# A minibinder at the helical surface of an SCP2 domain

The starting design is a helical minibinder of 86 residues, modelled against an SCP2 sterol-binding domain-containing protein from Alphaproteobacteria.

Target sequence: MPVDQLTDQVRQRVTYAGAFGGRIKLDLNGEGTILLDGASAPPQVSNDDADSDATVKMSMDTLRGLLDGTQDPTLAFMTGKIKVDGSMGYAMKLASLLEE

Starting binder sequence: SYPARIKKIIDDLKAESIATPPEKVDEFAEKAAAKKAEARALYSKISPEGQKVFPKKDVEDAFFVLEYAVERKRRERARLRREANQ

Backbone model:
Amino acid sequence: MPVDQLTDQVRQRVTYAGAFGGRIKLDLNGEGTILLDGASAPPQVSNDDADSDATVKMSMDTLRGLLDGTQDPTLAFMTGKIKVDGSMGYAMKLASLLEE
Amino acid sequence: SYPARIKKIIDDLKAESIATPPEKVDEFAEKAAAKKAEARALYSKISPEGQKVFPKKDVEDAFFVLEYAVERKRRERARLRREANQ
């Protein structure tokens, strides 16, 4: 339920986004995975556990805060609420997509 | 140590970034560019063994976060200027 709702919200956020040529995997601290596949426009969003150019780890509460605007993404990066394995450039692309 | 000095540069820039009002973001960006160059010069002095336990990616990722912060503050400055003109 919570992961499914968050996945739907992420999918809504990327409805008008362009392709970005890579895959970003959002890891909810072991509670679930949300994959953004940027090969097409709009990016395809699923819960598949696939290889990615960046794995961006955060709590569900952090993701909720990014989506509803109560968590500043810059502060989340600077304070370690967001952890990145792989490309930081893709991780920042994710944060930008979510703050809209 | 060189890693400790680099970490201090990064931590100081993070604190200054948070404290920088949108109107002054370009002044911060210029200072940050100079400090990033200083940190990169210090990094080149670290032994290969030291670099294995303190990878350059960690330093460059911190710089990407600082650049992201600058871009967000530039957008906020633009928004505030539009609101002031309405």

From binder helix 1, Lys14 and Ile18 rest on target Met78, with Ile18 also reaching Leu75. From helix 4, Asp61, Phe64, Val65 and Tyr68 cover a largely nonpolar patch that includes the target's Phe77, Met78, Met88 and Met92. Polar contacts flank this patch: binder Lys57 hydrogen-bonds to the backbone of target Gly86, while binder Arg72 and Arg75 form salt bridges with target Glu99, and Arg72 also with target Asp72.

All structures and effects on binding described here come from computation, with nothing measured in the laboratory. Each mutant is built from, and compared with, the best design so far, called the reference.

## Around target Met78, and a binder loop

The first mutant, K14W in helix 1, ranks worse than the starting design. Lys14 lies against target Met78, whereas the tryptophan version cannot be placed on the target with confidence. A broad, rigid ring may fit poorly where a flexible chain sat.

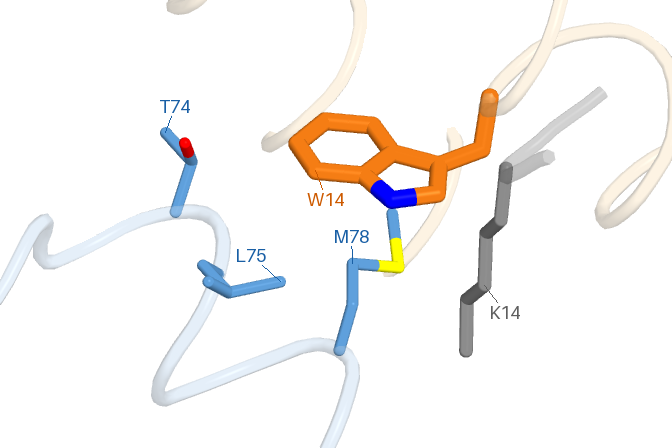
K14W beside target Thr74, Leu75 and Met78, with the old side chain in gray, the new one in orange and the target's residues in blue. In every panel, a dashed line is a polar contact in that particular model; only those that persist from model to model count as bonds in the text.

P55S leaves predicted affinity about where it was. This position lies in a binder loop, and neither proline nor serine makes a lasting contact with the target, which probably explains the indifference. Proline stays.

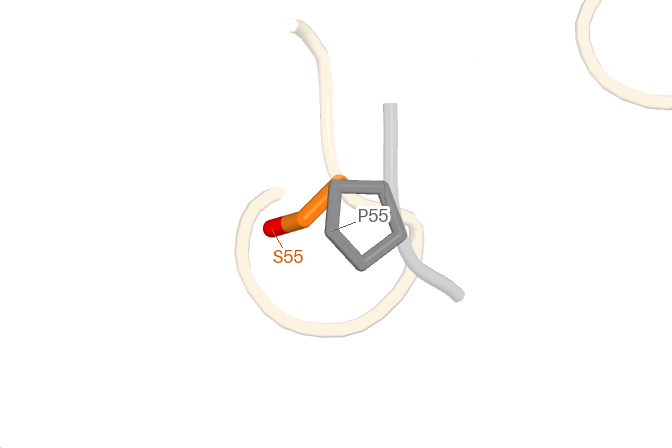
P55S, with no target residue near enough to be drawn.

The pair K14E and V65I comes out ahead in the prediction and becomes the reference. Glu14 still touches target Met78, and Ile65, like valine, meets target Phe77, Met78 and Met88. Elsewhere, binder Ala69 gains contact with target Thr74, and Lys57 stops packing against target Gly86, though its hydrogen bond remains. Isoleucine's extra carbon may fill the nonpolar patch better, but the effects of the two substitutions cannot be separated.

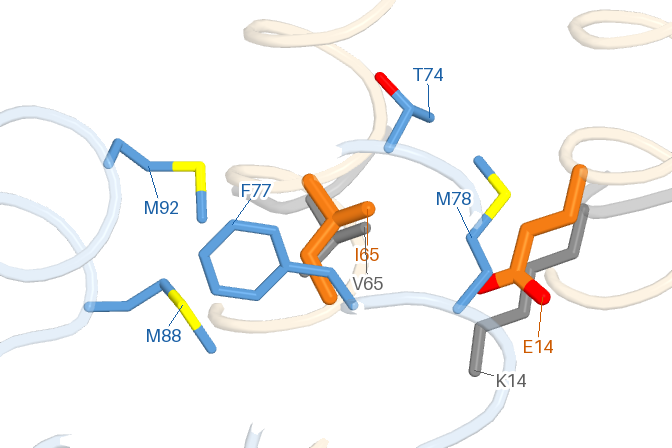
K14E and V65I, with target residues including Phe77, Met78 and Met88.

With I65K and L66M together, predicted affinity falls sharply. In the reference, Ile65 sits among nonpolar side chains and Leu66 only grazes target Met78; the mutant has no reliable bound arrangement. Burying a lysine charge is the likelier cause, although the methionine may contribute.

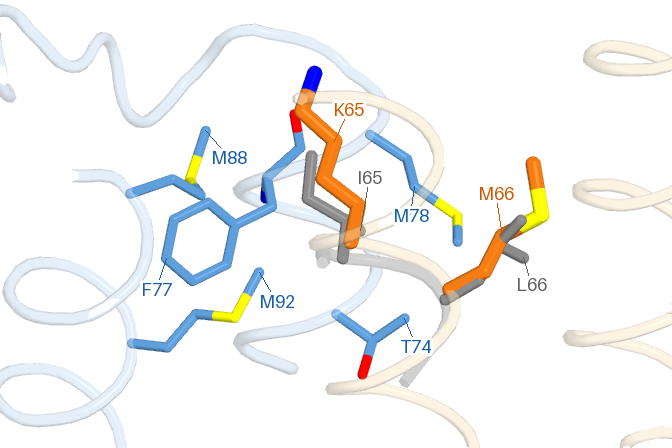
I65K and L66M near target Phe77, Met78, Met88 and Met92.

S17L, in helix 1, is predicted to impair binding. Leucine, like serine, merely brushes target Met78, and the neighbouring binder residue Ile18 loses its contact with that methionine. The added bulk seems to disturb existing packing without supplying any of its own.

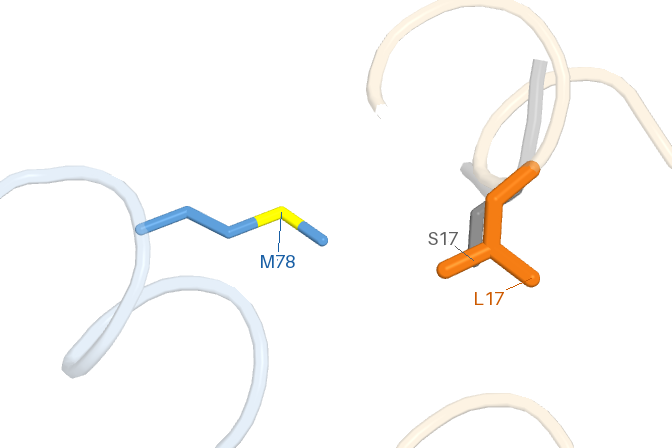
S17L next to target Met78.

## Helix 4, from its polar contacts to its middle

Combining K57E with R72K ranks far worse, and the complex can no longer be modelled with confidence. In the reference, Lys57 donates a hydrogen bond to the backbone of target Gly86, which a glutamate side chain cannot normally do. Arg72 pairs with target Asp72 and Glu99, lies against Pro73 and hydrogen-bonds to Thr74. Lysine keeps the charge but lacks the broad guanidinium group that can serve several partners. Either loss could be responsible.

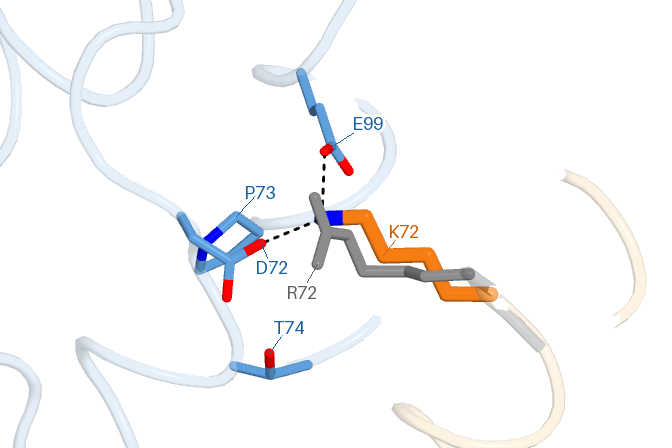
R72K among target Asp72, Pro73, Thr74 and Glu99.

F64L is expected to enhance affinity, and it is carried forward. Phe64 in the reference contacts only target Met88, while Leu64 reaches both Met88 and Met92. A smaller side chain can thus touch more of the target, perhaps because leucine settles against these methionines more easily than a flat ring does.

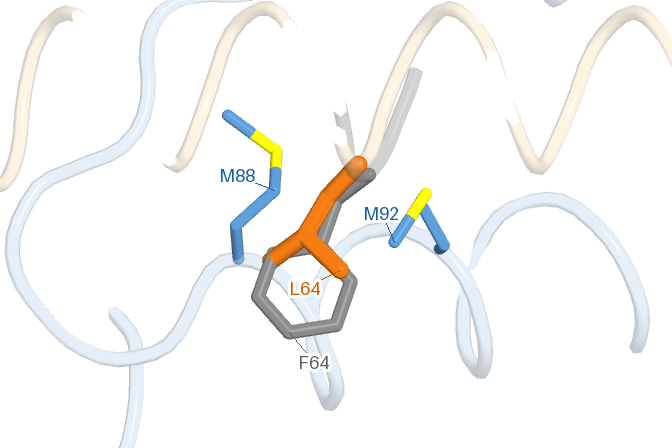
F64L beside target Met88 and Met92.

## The surface from target Thr74 to Met92

E14I comes out far behind the new reference in the prediction. Both side chains contact target Met78, and the differences appear on helix 4: binder Tyr68 leaves target Phe77 and gains a hydrogen bond to Glu99, while binder Arg72 loses its bond to target Thr74. This suggests that a branched, nonpolar residue at position 14 shifts how the whole binder sits.

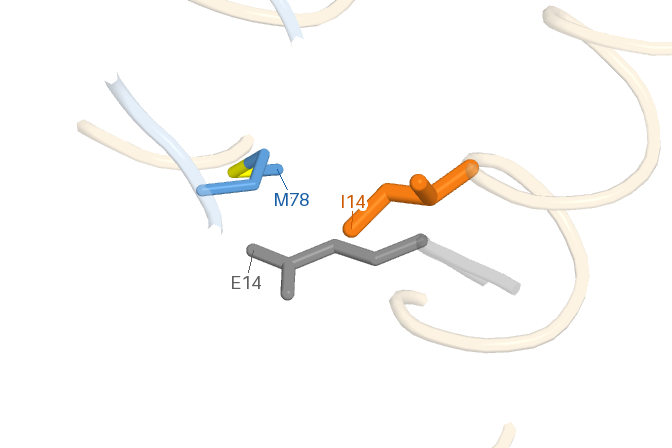
E14I against target Met78.

Predicted affinity also falls with A69V, in helix 4. Alanine and valine both touch target Thr74, so the contacts offer no clear explanation. There may simply be little room for more than a methyl group.

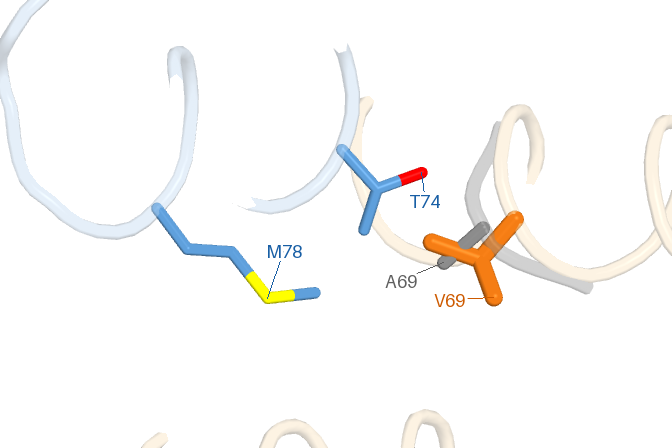
A69V near target Thr74 and Met78.

E14W is expected to reduce affinity greatly. Glu14 rests on target Met78, but tryptophan again leaves the binder without a dependable placement. Taken with K14W and E14I, this suggests that the site suits a flexible chain with a charged tip better than a bulky hydrophobic group.

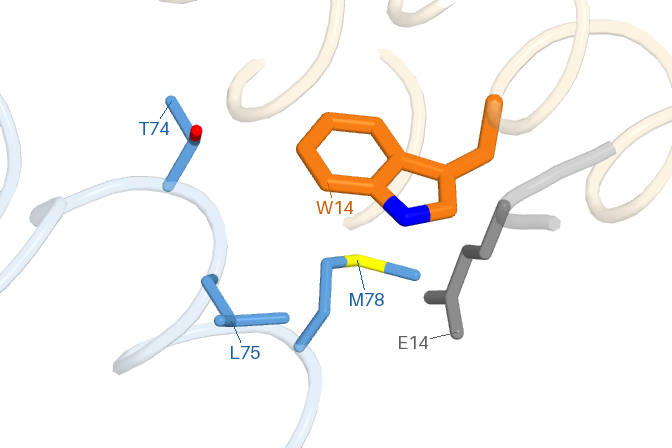
E14W with target Thr74, Leu75 and Met78.

I18V, which removes a single carbon from helix 1, ranks far worse. Ile18 packs against target Leu75 and Met78, whereas valine hardly reaches either. The shorter side chain probably leaves a gap in the nonpolar packing.

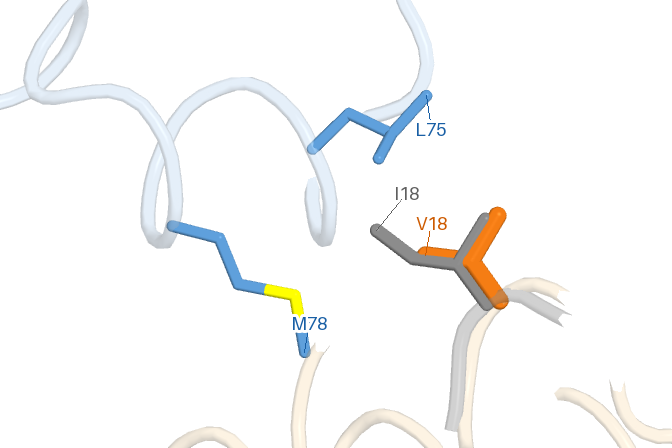
I18V facing target Leu75 and Met78.

L64I makes no clear difference to predicted binding, so leucine is retained. Isoleucine keeps target Met88 but loses Met92, and binder Tyr68 exchanges its contact with target Phe77 for a hydrogen bond to Glu99. The gains and losses may roughly cancel. Because the same tyrosine exchange accompanies E14I, it is unlikely to explain that mutant's large drop by itself.

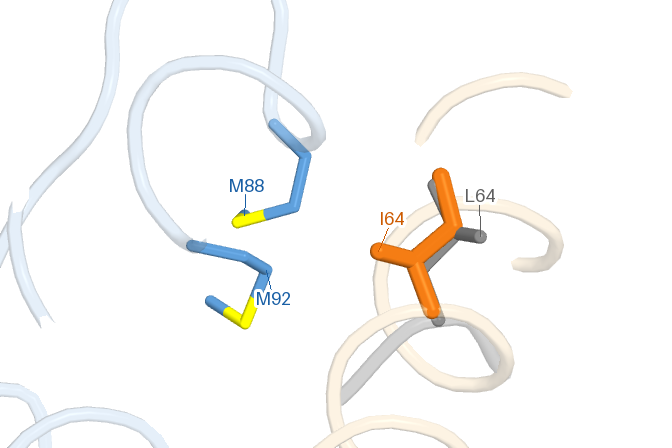
L64I alongside target Met88 and Met92.

The double mutant with E14A and I18V comes out behind in the prediction. Ala14 still touches target Met78, while Val18 holds Leu75 but gives up Met78. Helix 4 adjusts too: Leu66 gains target Met78, Tyr68 trades target Phe77 for Ala95 and a hydrogen bond to Glu99, and Arg72 loses its bond to target Thr74. The penalty is smaller than for I18V alone, so alanine may allow some compensating repacking.

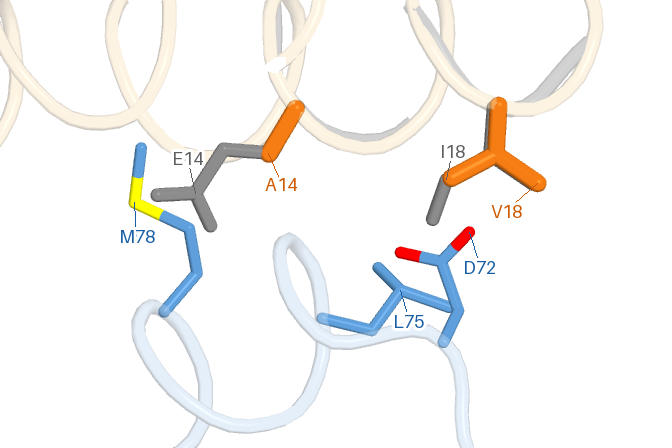
E14A and I18V near target Asp72, Leu75 and Met78, with the old binder laid onto the new pose.

## Between target Pro73 and Ala95, and across to helix 1

With Y68W, predicted affinity rises, and this mutant becomes the reference. Tryptophan preserves the tyrosine's contacts with target Pro73, Thr74, Phe77 and Met92, and extends to Ala95. Binder Leu66 also comes to rest on target Met78, although Arg72 loses its hydrogen bond to target Thr74. The larger ring appears to cover enough additional nonpolar surface to outweigh that loss.

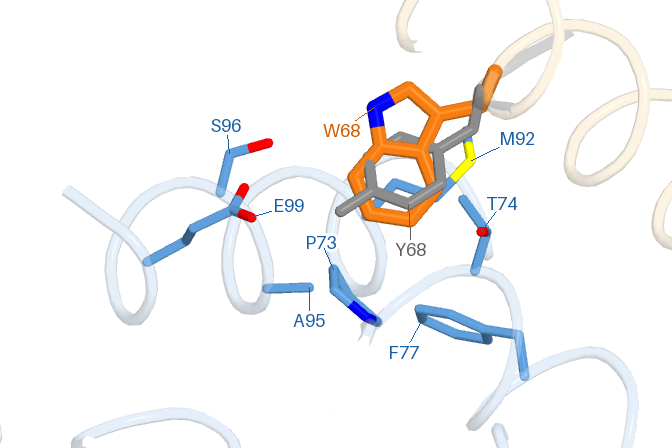
Y68W with target residues including Pro73, Thr74, Phe77, Met92 and Ala95.

Repeated on this reference, I18V ranks about level with it. Valine again makes only glancing contact with target Leu75 and Met78, and binder Leu66 loses Met78, so the contacts do not explain the milder result. Trp68 may make the binder less dependent on helix 1, a reminder that a substitution's effect depends on the surrounding sequence. Ile18 is kept.

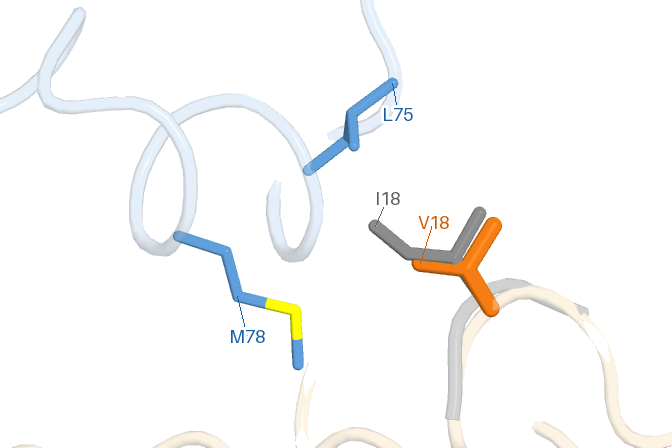
I18V next to target Leu75 and Met78.

## The charged contacts, helix 2 and target Met88

Together, D61M and R72S are predicted to impair binding severely. In the reference, Asp61 lies on target Met88 and Arg72 bridges target Asp72 and Glu99; the mutant yields no trustworthy model of the complex. Serine is short and uncharged and cannot replace those salt bridges, which is a plausible cause, though an effect of Met61 cannot be excluded.

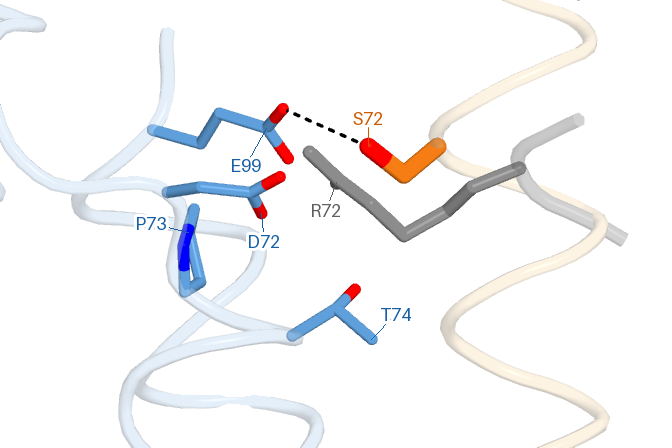
R72S near target Asp72, Pro73, Thr74 and Glu99.

The prediction is essentially unmoved by A41K, which is not adopted. Neither alanine nor lysine at this helix 2 position engages the target consistently, so the added charge presumably has no partner across the interface.

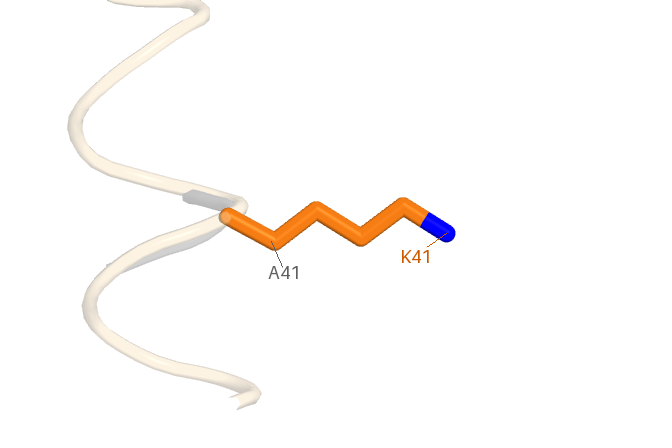
A41K, with no target residue within drawing distance.

L64I, now in the presence of Trp68, ranks worse. Leucine and isoleucine both contact target Met88 here, and binder Arg72 even regains its hydrogen bond to target Thr74, so the contacts leave the decline unexplained. Isoleucine branches close to the backbone, which may be harder to accommodate one helical turn from tryptophan than from tyrosine.

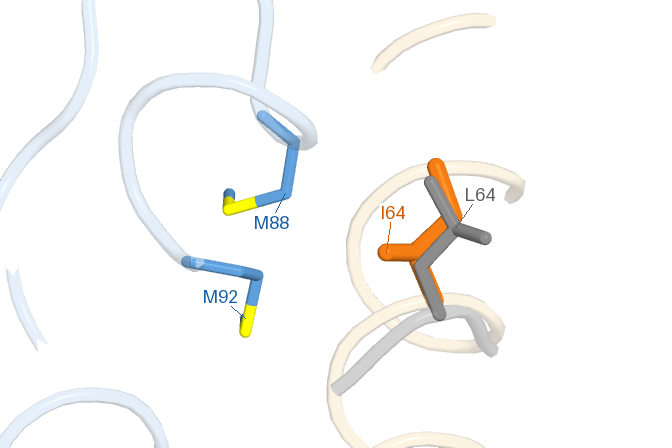
L64I with target Met88 and Met92.

R72V makes predicted affinity fall steeply. Arginine's salt bridges to target Asp72 and Glu99 disappear, as does its packing on Pro73, and valine only skims Thr74. As a lone substitution, this one supports the idea that losing Arg72 also contributes to the falls in the double mutants containing R72K and R72S.

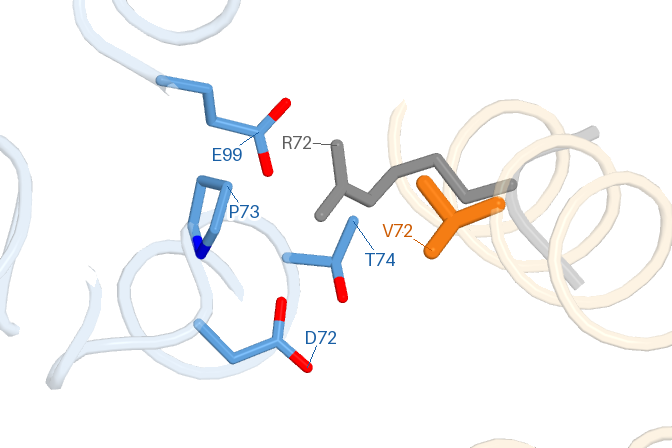
R72V beside target Asp72, Pro73, Thr74 and Glu99.

## The interface as a whole

The best design carries K14E, F64L, V65I and Y68W. It ranks far better than the starting design, and its interface is predicted with confidence.

Final binder sequence: SYPARIKKIIDDLEAESIATPPEKVDEFAEKAAAKKAEARALYSKISPEGQKVFPKKDVEDAFLILEWAVERKRRERARLRREANQ

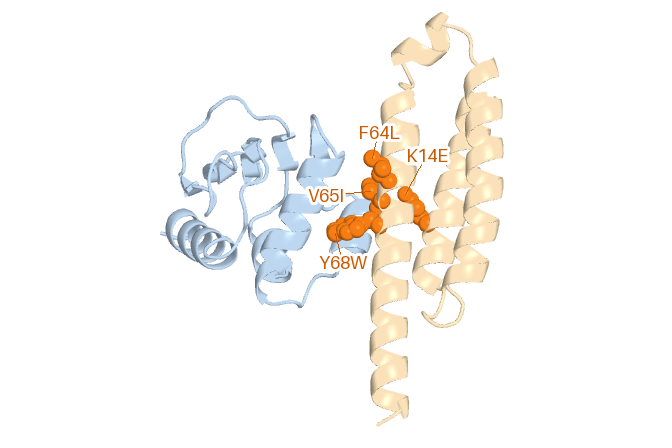
The whole final complex, with the target in pale blue, the binder in pale orange and the side chains that differ from the start as orange spheres.

The predictions favor a binder whose helix 4 lays well-fitted nonpolar side chains on the target's Phe77, Met78, Met88 and Met92. Position 68 does better with tryptophan than with tyrosine, whereas position 64 prefers leucine to phenylalanine, with isoleucine at best equal to leucine. Position 65 appears to want a nonpolar residue such as isoleucine and no positive charge, although it is only ever varied alongside another position. Position 69 is better left as alanine than enlarged to valine.

On helix 1, the predictions favor isoleucine at 18, long enough to reach target Leu75 and Met78, though valine is tolerated once Trp68 is present. They also favor a flexible, charged residue at 14 and the small serine at 17. Large hydrophobic side chains at these two positions are best avoided, even though both lie near a target methionine.

Among the polar contacts, arginine at 72 has the strongest support: it spans target Asp72 and Glu99, and every mutant lacking it ranks far worse. Binder Lys57 and Asp61 are reasonable to keep, but neither is changed on its own. Overall, predicted binding is best when each side chain matches the space on the methionine-rich patch and an arginine meets the acidic pair beside it.